# A nanobody against a hemerythrin domain protein

The target is the hemerythrin HHE cation binding domain-containing protein of Brevibacillus borstelensis.

Target sequence: MNVVERGECATLLRYFRGEHDHLLQQLETLKKLLYSGSNWDAEKEEQIVALTADLVQNMLHHFTEEEEILFPLITQANLTLVHPVSAMKKEHERIRATLLQLQSETECCQKTKQSSHRLIALMREAWQLVLDHLSKENLMLIPMANQLLHENEREAVLKKVGRK

Starting nanobody (both chains are numbered sequentially): DVQLQASGGGSVQAGGSLRLSCVASQNIFSFASMGWYRQVPGSQRERVALIRKFGTYYAGSVEGRFTISRDNAKNSIYLQMNNLKPEDSAVYYCRAIGDKNYWGQGTQVTVSS

This is the structural model for those sequences.
């Protein structure tokens, strides 16, 4: 049975797909919470703060895993991928900036106990940027990495990721 | 739906120790935050300690005496309460923040002089 070999290929794809599904679920939960009304009672405030902090931390960690572990192996395997990888890194920087602004605006909104127009605009921008970015990774970058990397390189990635 | 089961309360003399446990019905790594709150009759529930993937928070009145910890394999968080004082007497509640706010049943802590 070749389940083990398919399991290792599926494990790299499964790991990154699982990470992306989790990040999208967190983003969607935060979006729904912010859109459910502008006023924050104590419970909603604590939920928004906790969810925002967790999302930012998980997304930044995920980008660091890709930038420090996955992307170097992709460009080593095929130098023509330097430009696409550089473009993905630029998208990471824009998403980092948007998410950090979102978190900062959440802190401002704690003082007023309500969602500001800026917070809602940042949430919408984050939603669009992240959806577009993760779609490119899911449909193109991660499958391409799975084809380009040798089994030992895929195993090496899996041994390093998930450390938090 | 998520269930939280808190236990470990009881009576102790001032200066003593207690350890609270809270077991979740699902994997706790997925929660944005978990923690302990306490309430004295007639007062609002106050935050005692929180734990996230990469950090903890303590109320100033318990810092240095209480330690929150987590065991992902057992889907549990714990609150080690040392050097207990009569003002720590309260009903303690476990909370998890995820897609919703989840609350456990309270467990009574009573600290006598």
């Amino acid at each position: 049975m070749n389940v083990v070999e398919r399991g290792e290929c599926a494990t790299l794809l499964r790991y990154f797909r699982g990470e992306h599904d989790h990040l999208l679920q967190q983003l969607e939960t935060l979006k729904k919470l912010l859109y459910s009304g502008s006023n924050w009672d104590a419970e909603k405030e604590e939920q928004i703060v906790a969810l925002t902090a967790d999302l930012v931390q998980n997304m930044l960690h995920h980008f660091t895993e890709e930038e420090e572990i996955l992307f170097p192996l992709i460009t080593q395997a095929n130098l023509t991928l330097v430009h696409p990888v550089s473009a993905m890194k630029k998208e990471h920087e824009r998403i980092r900036a948007t998410l950090l602004q979102l978190q900062s605006e959440t802190e401002c909104c704690q003082k007023t106990k309500q969602s500001s127009h800026r917070l809602i605009a940042l949430m919408r921008e984050a939603w669009q940027l992240v959806l577009d970015h993760l779609s490119k990774e899911n449909l193109m970058l991660i499958p391409m990495a799975n084809q380009l990397l040798h089994e030992n390189e895929r195993e090496a990635v899996l041994k390093k990721v998930g450390r938090k | 739906d998520v269930q939280l089961q808190a236990s470990g309360g009881g009576s102790v003399q001032a200066g003593g120790s207690l350890r609270l446990s809270c077991v979740a019905s699902q994997n706790i790594f997925s929660f944005a935050s978990m923690g302990w709150y306490r309430q004295v009759p007639g007062s609002q529930r106050e935050r005692v300690a929180l734990i996230r993937k990469f950090g903890t928070y303590y109320a100033g009145s318990v810092e240095g005496r209480f330690t929150i910890s987590r065991d992902n394999a057992k889907n549990s968080i714990y609150l080690q309460m040392n050097n207990l004082k009569p003002e720590d007497s309260a009903v303690y509640y476990c909370r998890a923040i995820g897609d919703k706010n989840y609350w456990g049943q309270g467990t009574q802590v009573t600290v006598s002089s």

All structures and outcomes here come from computer predictions assessed at the binding interface, not from measurements.

## The CDR loops around target Ala50

What do S30T and R52G do to the starting nanobody? Its Ser30, in CDR1, grazes the target's His22, while its Arg52, in CDR2, lightly touches target Val49, Ala50 and Ala53.

Result: The pair is predicted to impair binding severely, and the mutant has no reliable pose. Such light contacts hardly explain this, though glycine may loosen CDR2 or the branched threonine may disturb CDR1. The starting design remains the reference, the best design so far, on which each mutant is built.

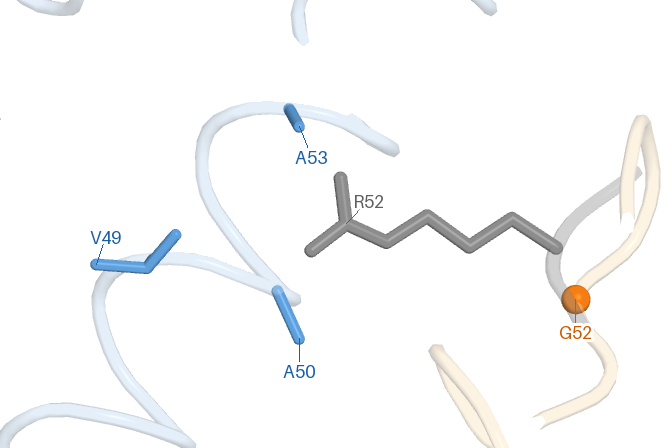
Binder change R52G beside target Val49, Ala50 and Ala53, with the old side chain in gray, the new in orange and target residues in blue. In every panel, a dashed line is a polar contact in that particular model; only those that persist from model to model count as bonds in the text.

How does the binder respond to R95V, G98S and N101S, all in CDR3? Arg95 lies against the target's Glu46 and forms a salt bridge with it. The Gly98 backbone hydrogen-bonds to target Gln47, and Asn101 hydrogen-bonds to target Glu43 and Gln47.

Result: The modelled interface deteriorates sharply, leaving no dependable pose, and the changes are dropped. Valine cannot pair with a carboxylate, which is a plausible cause, but either serine could also contribute.

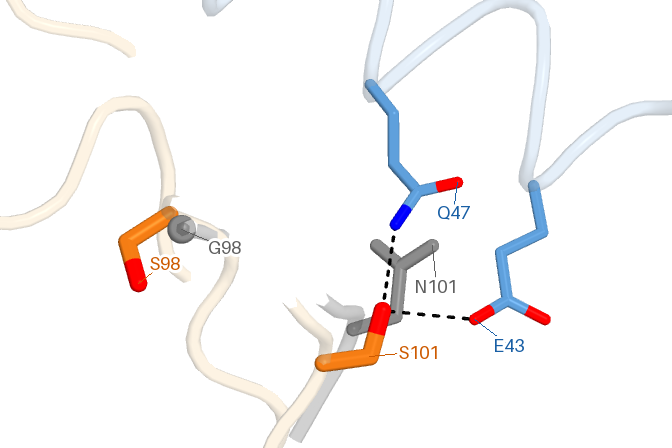
Binder changes N101S and G98S near target Glu43 and Gln47.

What about S33A alone? The binder's Ser33, in CDR1, just brushes the target's Ala50.

Result: This change is predicted to improve binding, and the mutant becomes the reference. Ala33 keeps the same faint contact, while binder Phe54 loses its packing against target Lys164. The contacts do not explain the gain, although a methyl group may suit the nonpolar Ala50 better than a hydroxyl does.

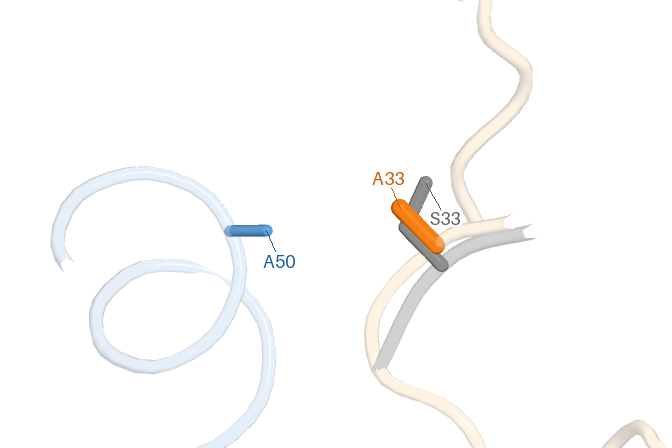
Binder change S33A next to target Ala50.

## CDR3, CDR1 and the helix bearing target Gln47

What happens with S30G and N101L? Binder Ser30 only skims the target's His22, whereas Asn101 rests against target Glu43 and hydrogen-bonds to it and to Gln47.

Result: Predicted binding is essentially unchanged, so the reference stays. Gly30 grazes target Asp54, and Leu101 lies against Glu43 and Gln47 without the hydrogen bonds. Binder Arg95 trades its bond to the Glu43 backbone for a salt bridge with that residue, and the Asp99 backbone bonds to Gln47. However, binder Ile97 loses its packing on target Ala50, and binder Lys53 comes near the like-charged target Lys164. These gains and losses may cancel.

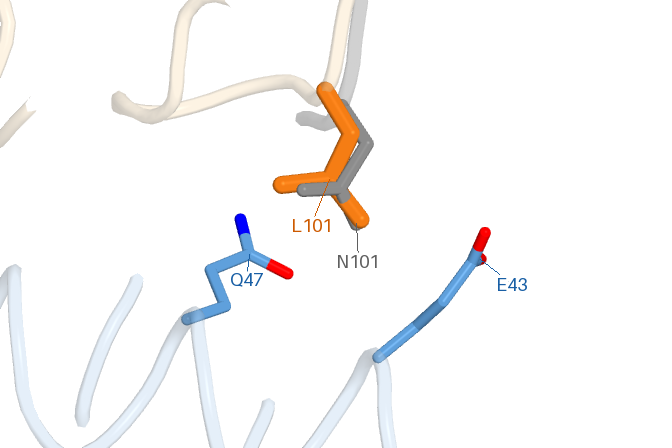
Binder change N101L with target Glu43 and Gln47.

How do I97V and D99R fare? In CDR3, Ile97 nestles against the target's Glu46, Qln47 and Ala50, while Asp99 has only slight contact with target Thr29 and Gln47.

Result: The mutant is predicted to impair binding greatly and is discarded, with no trustworthy placement on the target. Valine is a carbon shorter and may leave a gap against the helix. Arginine adds bulk and reverses the charge at 99, so either change could be responsible.

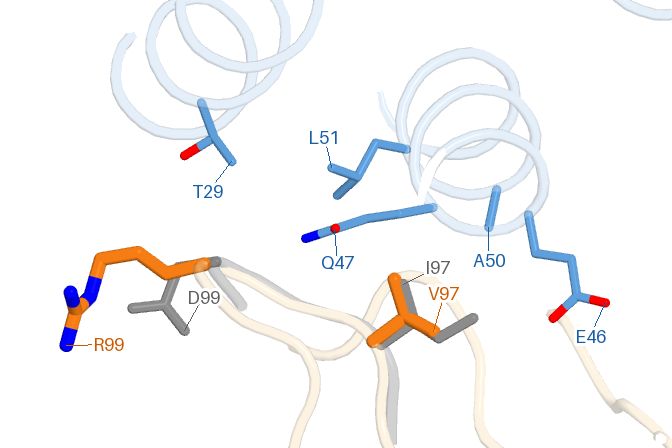
Binder changes I97V and D99R among target Thr29, Glu46, Gln47, Ala50 and Leu51.

What follows from R95P with G98K? In the reference, binder Arg95 forms a salt bridge with target Glu46 and hydrogen-bonds to the backbone of target Glu43. Gly98 bonds through its own backbone to target Gln47.

Result: The modelled interface deteriorates badly, no convincing pose emerges, and neither change is kept. Proline removes the positive charge and restricts the backbone at the base of CDR3. Lysine may also be hard to fit where glycine brings the loop close to the target.

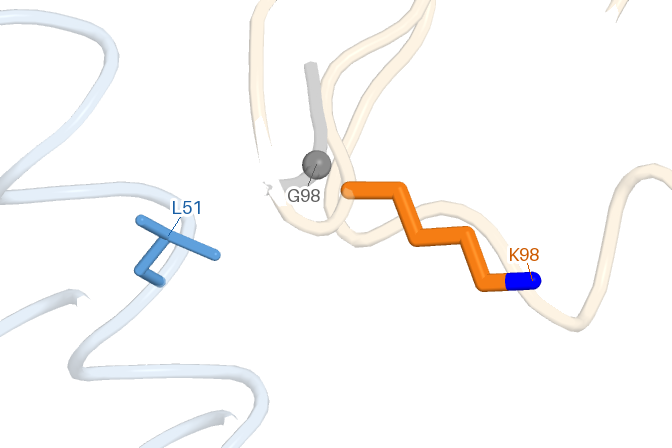
Binder change G98K near target Leu51.

What is the effect of A32I and N101S? The binder's Ala32, in CDR1, sits against target Ala50, Leu51 and Asp54, and Asn101 hydrogen-bonds to target Glu43 and Gln47.

Result: Together they are predicted to impair binding heavily, and this mutant, which lacks a credible pose, is set aside. Isoleucine may be too large for the space that alanine fills. Leucine was tolerated at 101 without the hydrogen bonds, so any cost of serine there might come from its shorter reach.

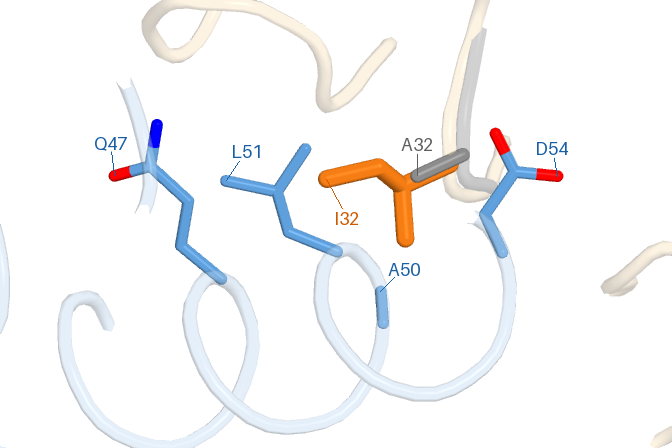
Binder change A32I, overlaid on the reference pose, with target Gln47, Ala50, Leu51 and Asp54.

## Position 54 in CDR2 and its neighbouring loops

What does a larger ring, F54W, do in CDR2? The binder's Phe54 leans on the target's Gln57.

Result: The modelled interface holds about level, and the reference keeps phenylalanine. Trp54 leans on the same Gln57, so the extra ring surface apparently finds no new partner in this setting.

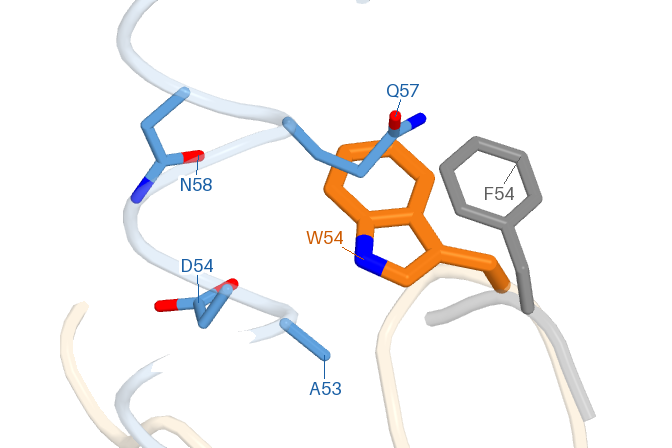
Binder change F54W beside target Ala53, Asp54, Gln57 and Asn58.

How does the combination of F54R and D99P behave? Binder Phe54 rests on target Gln57, and Asp99 lightly touches target Thr29 and Gln47.

Result: Little change in binding is predicted, and the mutant is not adopted. Arg54 still lies against Gln57, suggesting that a long side chain with a flat end can stand in for the ring. The Pro99 backbone hydrogen-bonds to Gln47, and the binder's framework Trp103 gains a hydrogen bond to target Glu43, without a net benefit.

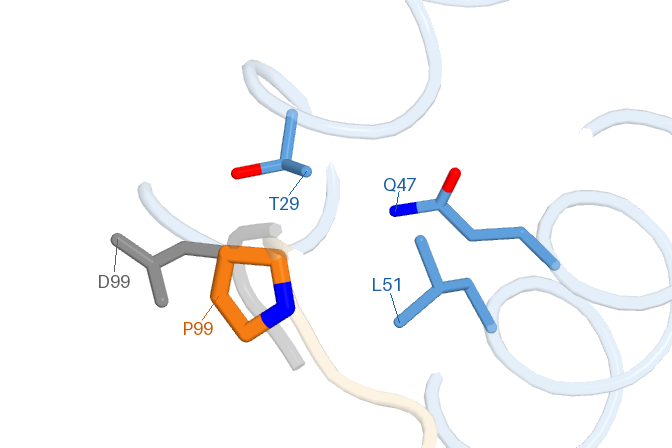
Binder change D99P with target Thr29, Gln47 and Leu51.

What if histidine enters at both F31H and R95H? Phe31, in CDR1, makes no consistent contact with the target, while Arg95 holds target Glu46 and the Glu43 backbone.

Result: A large deterioration of the modelled interface follows, with no reliable pose, and the reference stands. Histidine is shorter than arginine and mostly uncharged at neutral pH, so it probably cannot maintain the salt bridge. Phe31 might also support the shape of CDR1.

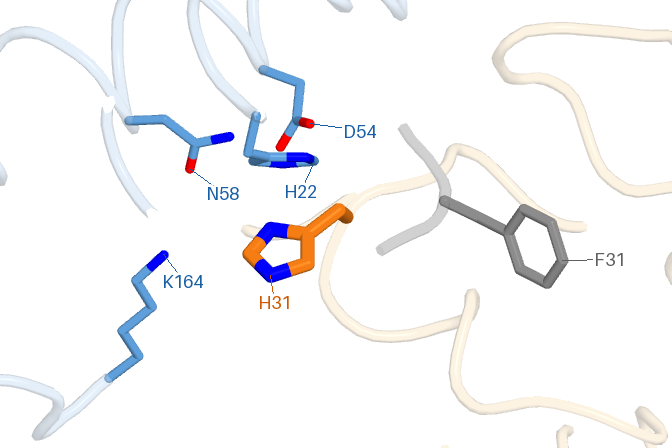
Binder change F31H, superimposed on the reference pose, near target His22, Asp54, Asn58 and Lys164.

What comes of F54H with R95S? These replace the binder ring that meets target Gln57 and the arginine that pairs with target Glu46.

Result: This mutant is predicted to impair binding severely, cannot be placed with confidence, and is dropped. Position 54 has accepted both tryptophan and arginine, whereas every mutant lacking Arg95 has lost its pose. That points to R95S, although Arg95 is never changed alone.

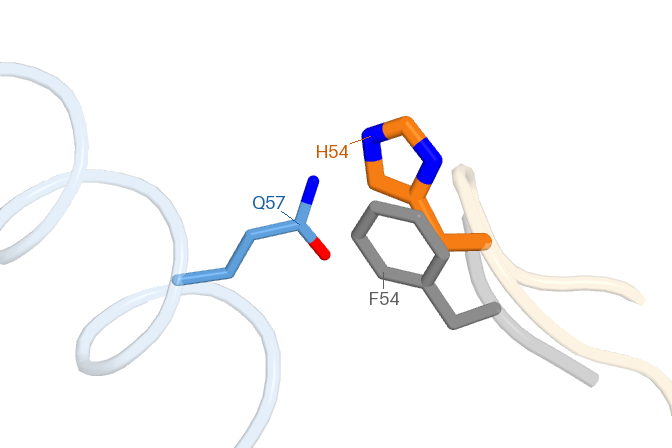
Binder change F54H next to target Gln57.

What happens when A33G, F54G and I97V shorten a side chain in each CDR? Binder Ala33 grazes target Ala50, Phe54 contacts target Gln57, and Ile97 fits against target Glu46, Gln47 and Ala50.

Result: The modelled interface deteriorates steeply and no dependable pose remains, so none is retained. The likely causes are lost packing surface and the added flexibility of the glycines. I97V has now appeared in two such mutants, which casts suspicion on it without isolating it.

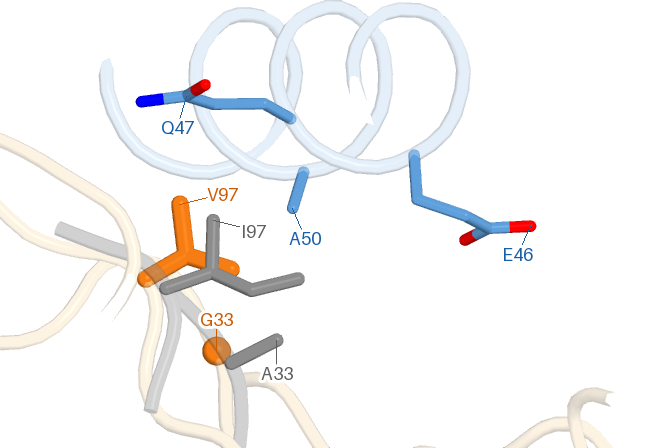
Binder changes I97V and A33G facing target Glu46, Gln47 and Ala50.

## The loop tips and the rim of the interface

How do F29N and D99A affect the complex? Phe29, in CDR1, lies against the target's last residue, Lys164, and Asp99 in CDR3 just reaches target Thr29 and Gln47.

Result: The modelled interface improves, making this mutant the new reference. Asn29 has no lasting target contact, and the Ala99 backbone hydrogen-bonds to Gln47. Binder Trp103 now touches and hydrogen-bonds to target Glu43, while binder Asn101 loses its bond to Glu43 and Ile97 its packing on Ala50.

Removing a negative charge near an acidic stretch of the target may help. Yet the mutant with Pro99 also removed it and gained similar hydrogen bonds without improving, so the cause is uncertain and neither change can take the credit alone.

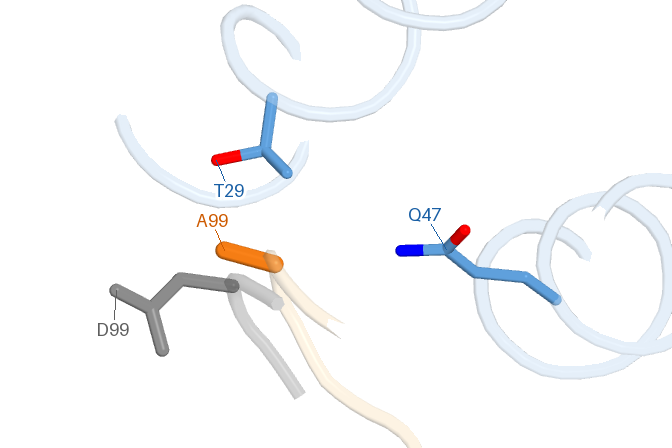
Binder change D99A with target Thr29 and Gln47.

Does F54W act differently on this reference? The binder's Phe54 still rests on target Gln57.

Result: Predicted binding again stays about the same, and the change is not carried forward. Trp54 now hydrogen-bonds to Gln57 and lies against both it and target Lys164. These added contacts are evidently not enough to shift the outcome.

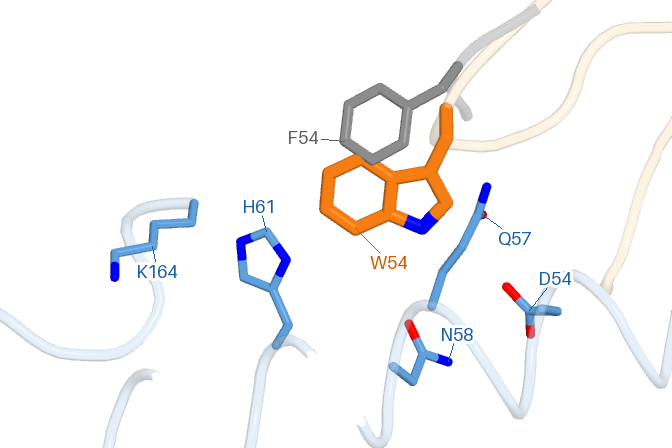
Binder change F54W among target Asp54, Gln57, Asn58, His61 and Lys164.

What if F54W comes with R52N and G55S, also in CDR2? Binder Arg52 skims target Val49, Ala50 and Ala53, Phe54 meets target Gln57, and Gly55 has no regular contact.

Result: The three together are predicted to improve binding, and all enter the reference. Trp54 spreads across target Gln57, Asn58, His61 and Lys164 and hydrogen-bonds to Asn58. Asn52 grazes Gln57, and Ser55 stays clear of the target. Binder Ile97 regains its packing on Ala50, while Trp103 loses its packing on Glu43.

Since tryptophan alone made no difference, one or both of the other changes must matter in the model, perhaps by reshaping CDR2 so that the ring seats more fully.

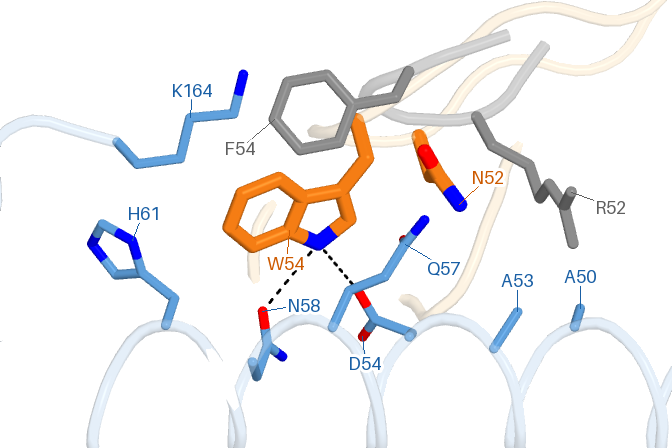
Binder changes F54W and R52N with target Ala50, Ala53, Asp54, Gln57, Asn58, His61 and Lys164.

What do K53S, Y57A and K100E contribute? In CDR2, Lys53 lightly touches target Asn58 and Lys164, and Tyr57 has no steady partner. Lys100, in CDR3, brushes target Gln47.

Result: The modelled interface is much as before, so the reference is kept. Ser53 and Ala57 make no consistent contact, and Glu100 brushes Gln47 as lysine did. These side chains seem to be peripheral.

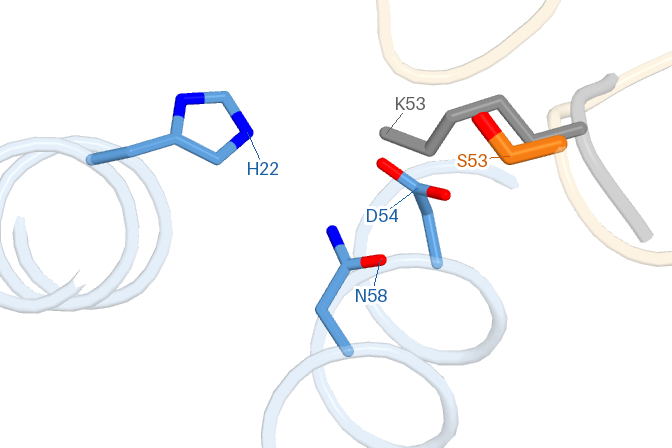
Binder change K53S near target His22, Asp54 and Asn58.

What does the charge reversal K100E do by itself? Binder Lys100 has only its marginal contact with target Gln47.

Result: No appreciable effect on binding is predicted, and the change is left out. Glu100 keeps that contact, and binder Lys53 picks up a hydrogen bond to target Asn58. The charge at 100 probably matters little because the side chain hardly engages the target.

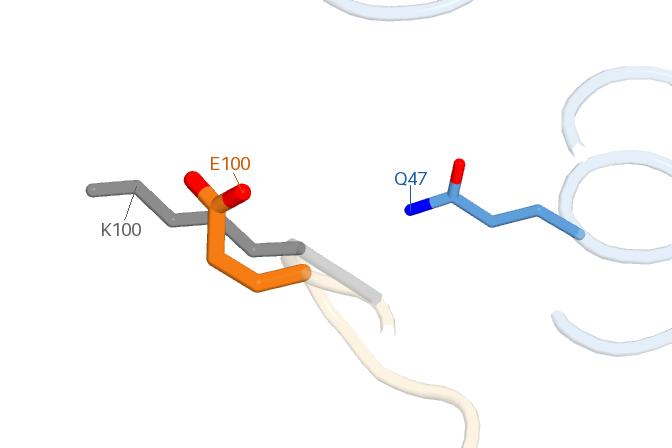
Binder change K100E beside target Gln47.

And K53S with K100E, leaving Tyr57 in place? Binder Lys53 grazes target Asn58 and Lys164, and Lys100 grazes target Gln47.

Result: The modelled interface neither improves nor deteriorates noticeably, and the reference is unchanged. Ser53 has no lasting contact, while Glu100 still skims Gln47. The outcome is similar with tyrosine or alanine at binder position 57, suggesting that this ring adds little.

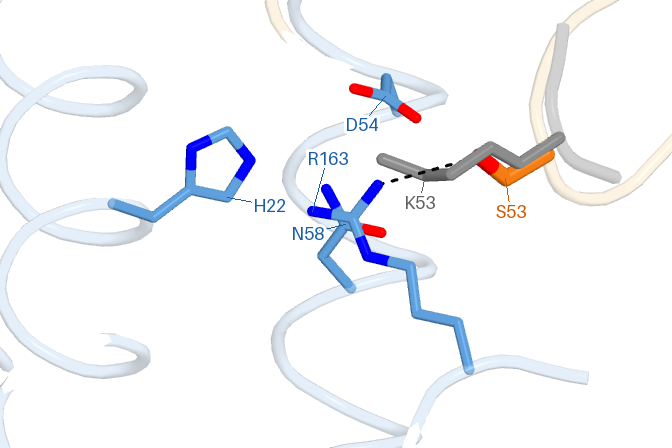
Binder change K53S with target His22, Asp54, Asn58 and Arg163.

## What this target wants from a binder

The best design overall carries F29N, S33A, R52N, F54W, G55S and D99A. It is predicted to bind far better than the starting nanobody, with a confidently modelled interface.

Final sequence: DVQLQASGGGSVQAGGSLRLSCVASQNINSFAAMGWYRQVPGSQRERVALINKWSTYYAGSVEGRFTISRDNAKNSIYLQMNNLKPEDSAVYYCRAIGAKNYWGQGTQVTVSS

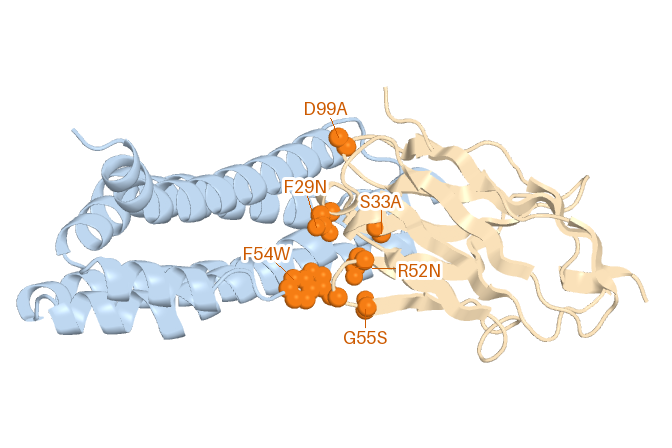
The whole final complex, with the target in pale blue, the binder in pale orange and the side chains that differ from the start as orange spheres.

The predictions favor positive and hydrogen-bonding side chains opposite the target's acidic helix face. Binder Arg95 and framework Arg47 form salt bridges with target Glu46, and framework Tyr37 hydrogen-bonds to it. Binder Trp103 bonds to target Glu43, and Asn101 rests on Glu43 and bonds to Gln47, though leucine is tolerated at 101.

Around target Gln47, Ala50 and Leu51, they favor a close fit, with nonpolar Ile97, small Ala32 and Ala33, and the backbone of Gly98 and Ala99 bonding to Gln47. Toward target Gln57, Asn58 and His61, they favor the broad ring of Trp54 when Asn52 and Ser55 accompany it. Binder positions 53, 57 and 100 appear permissive.

The predictions argue against replacing Arg95, shortening Ile97, enlarging Ala32 or Gly98, putting serine at 101, or introducing glycine at 33, 52 or 54. Each of these warnings rests on mutants with several changes, so the blame on any single position is an inference.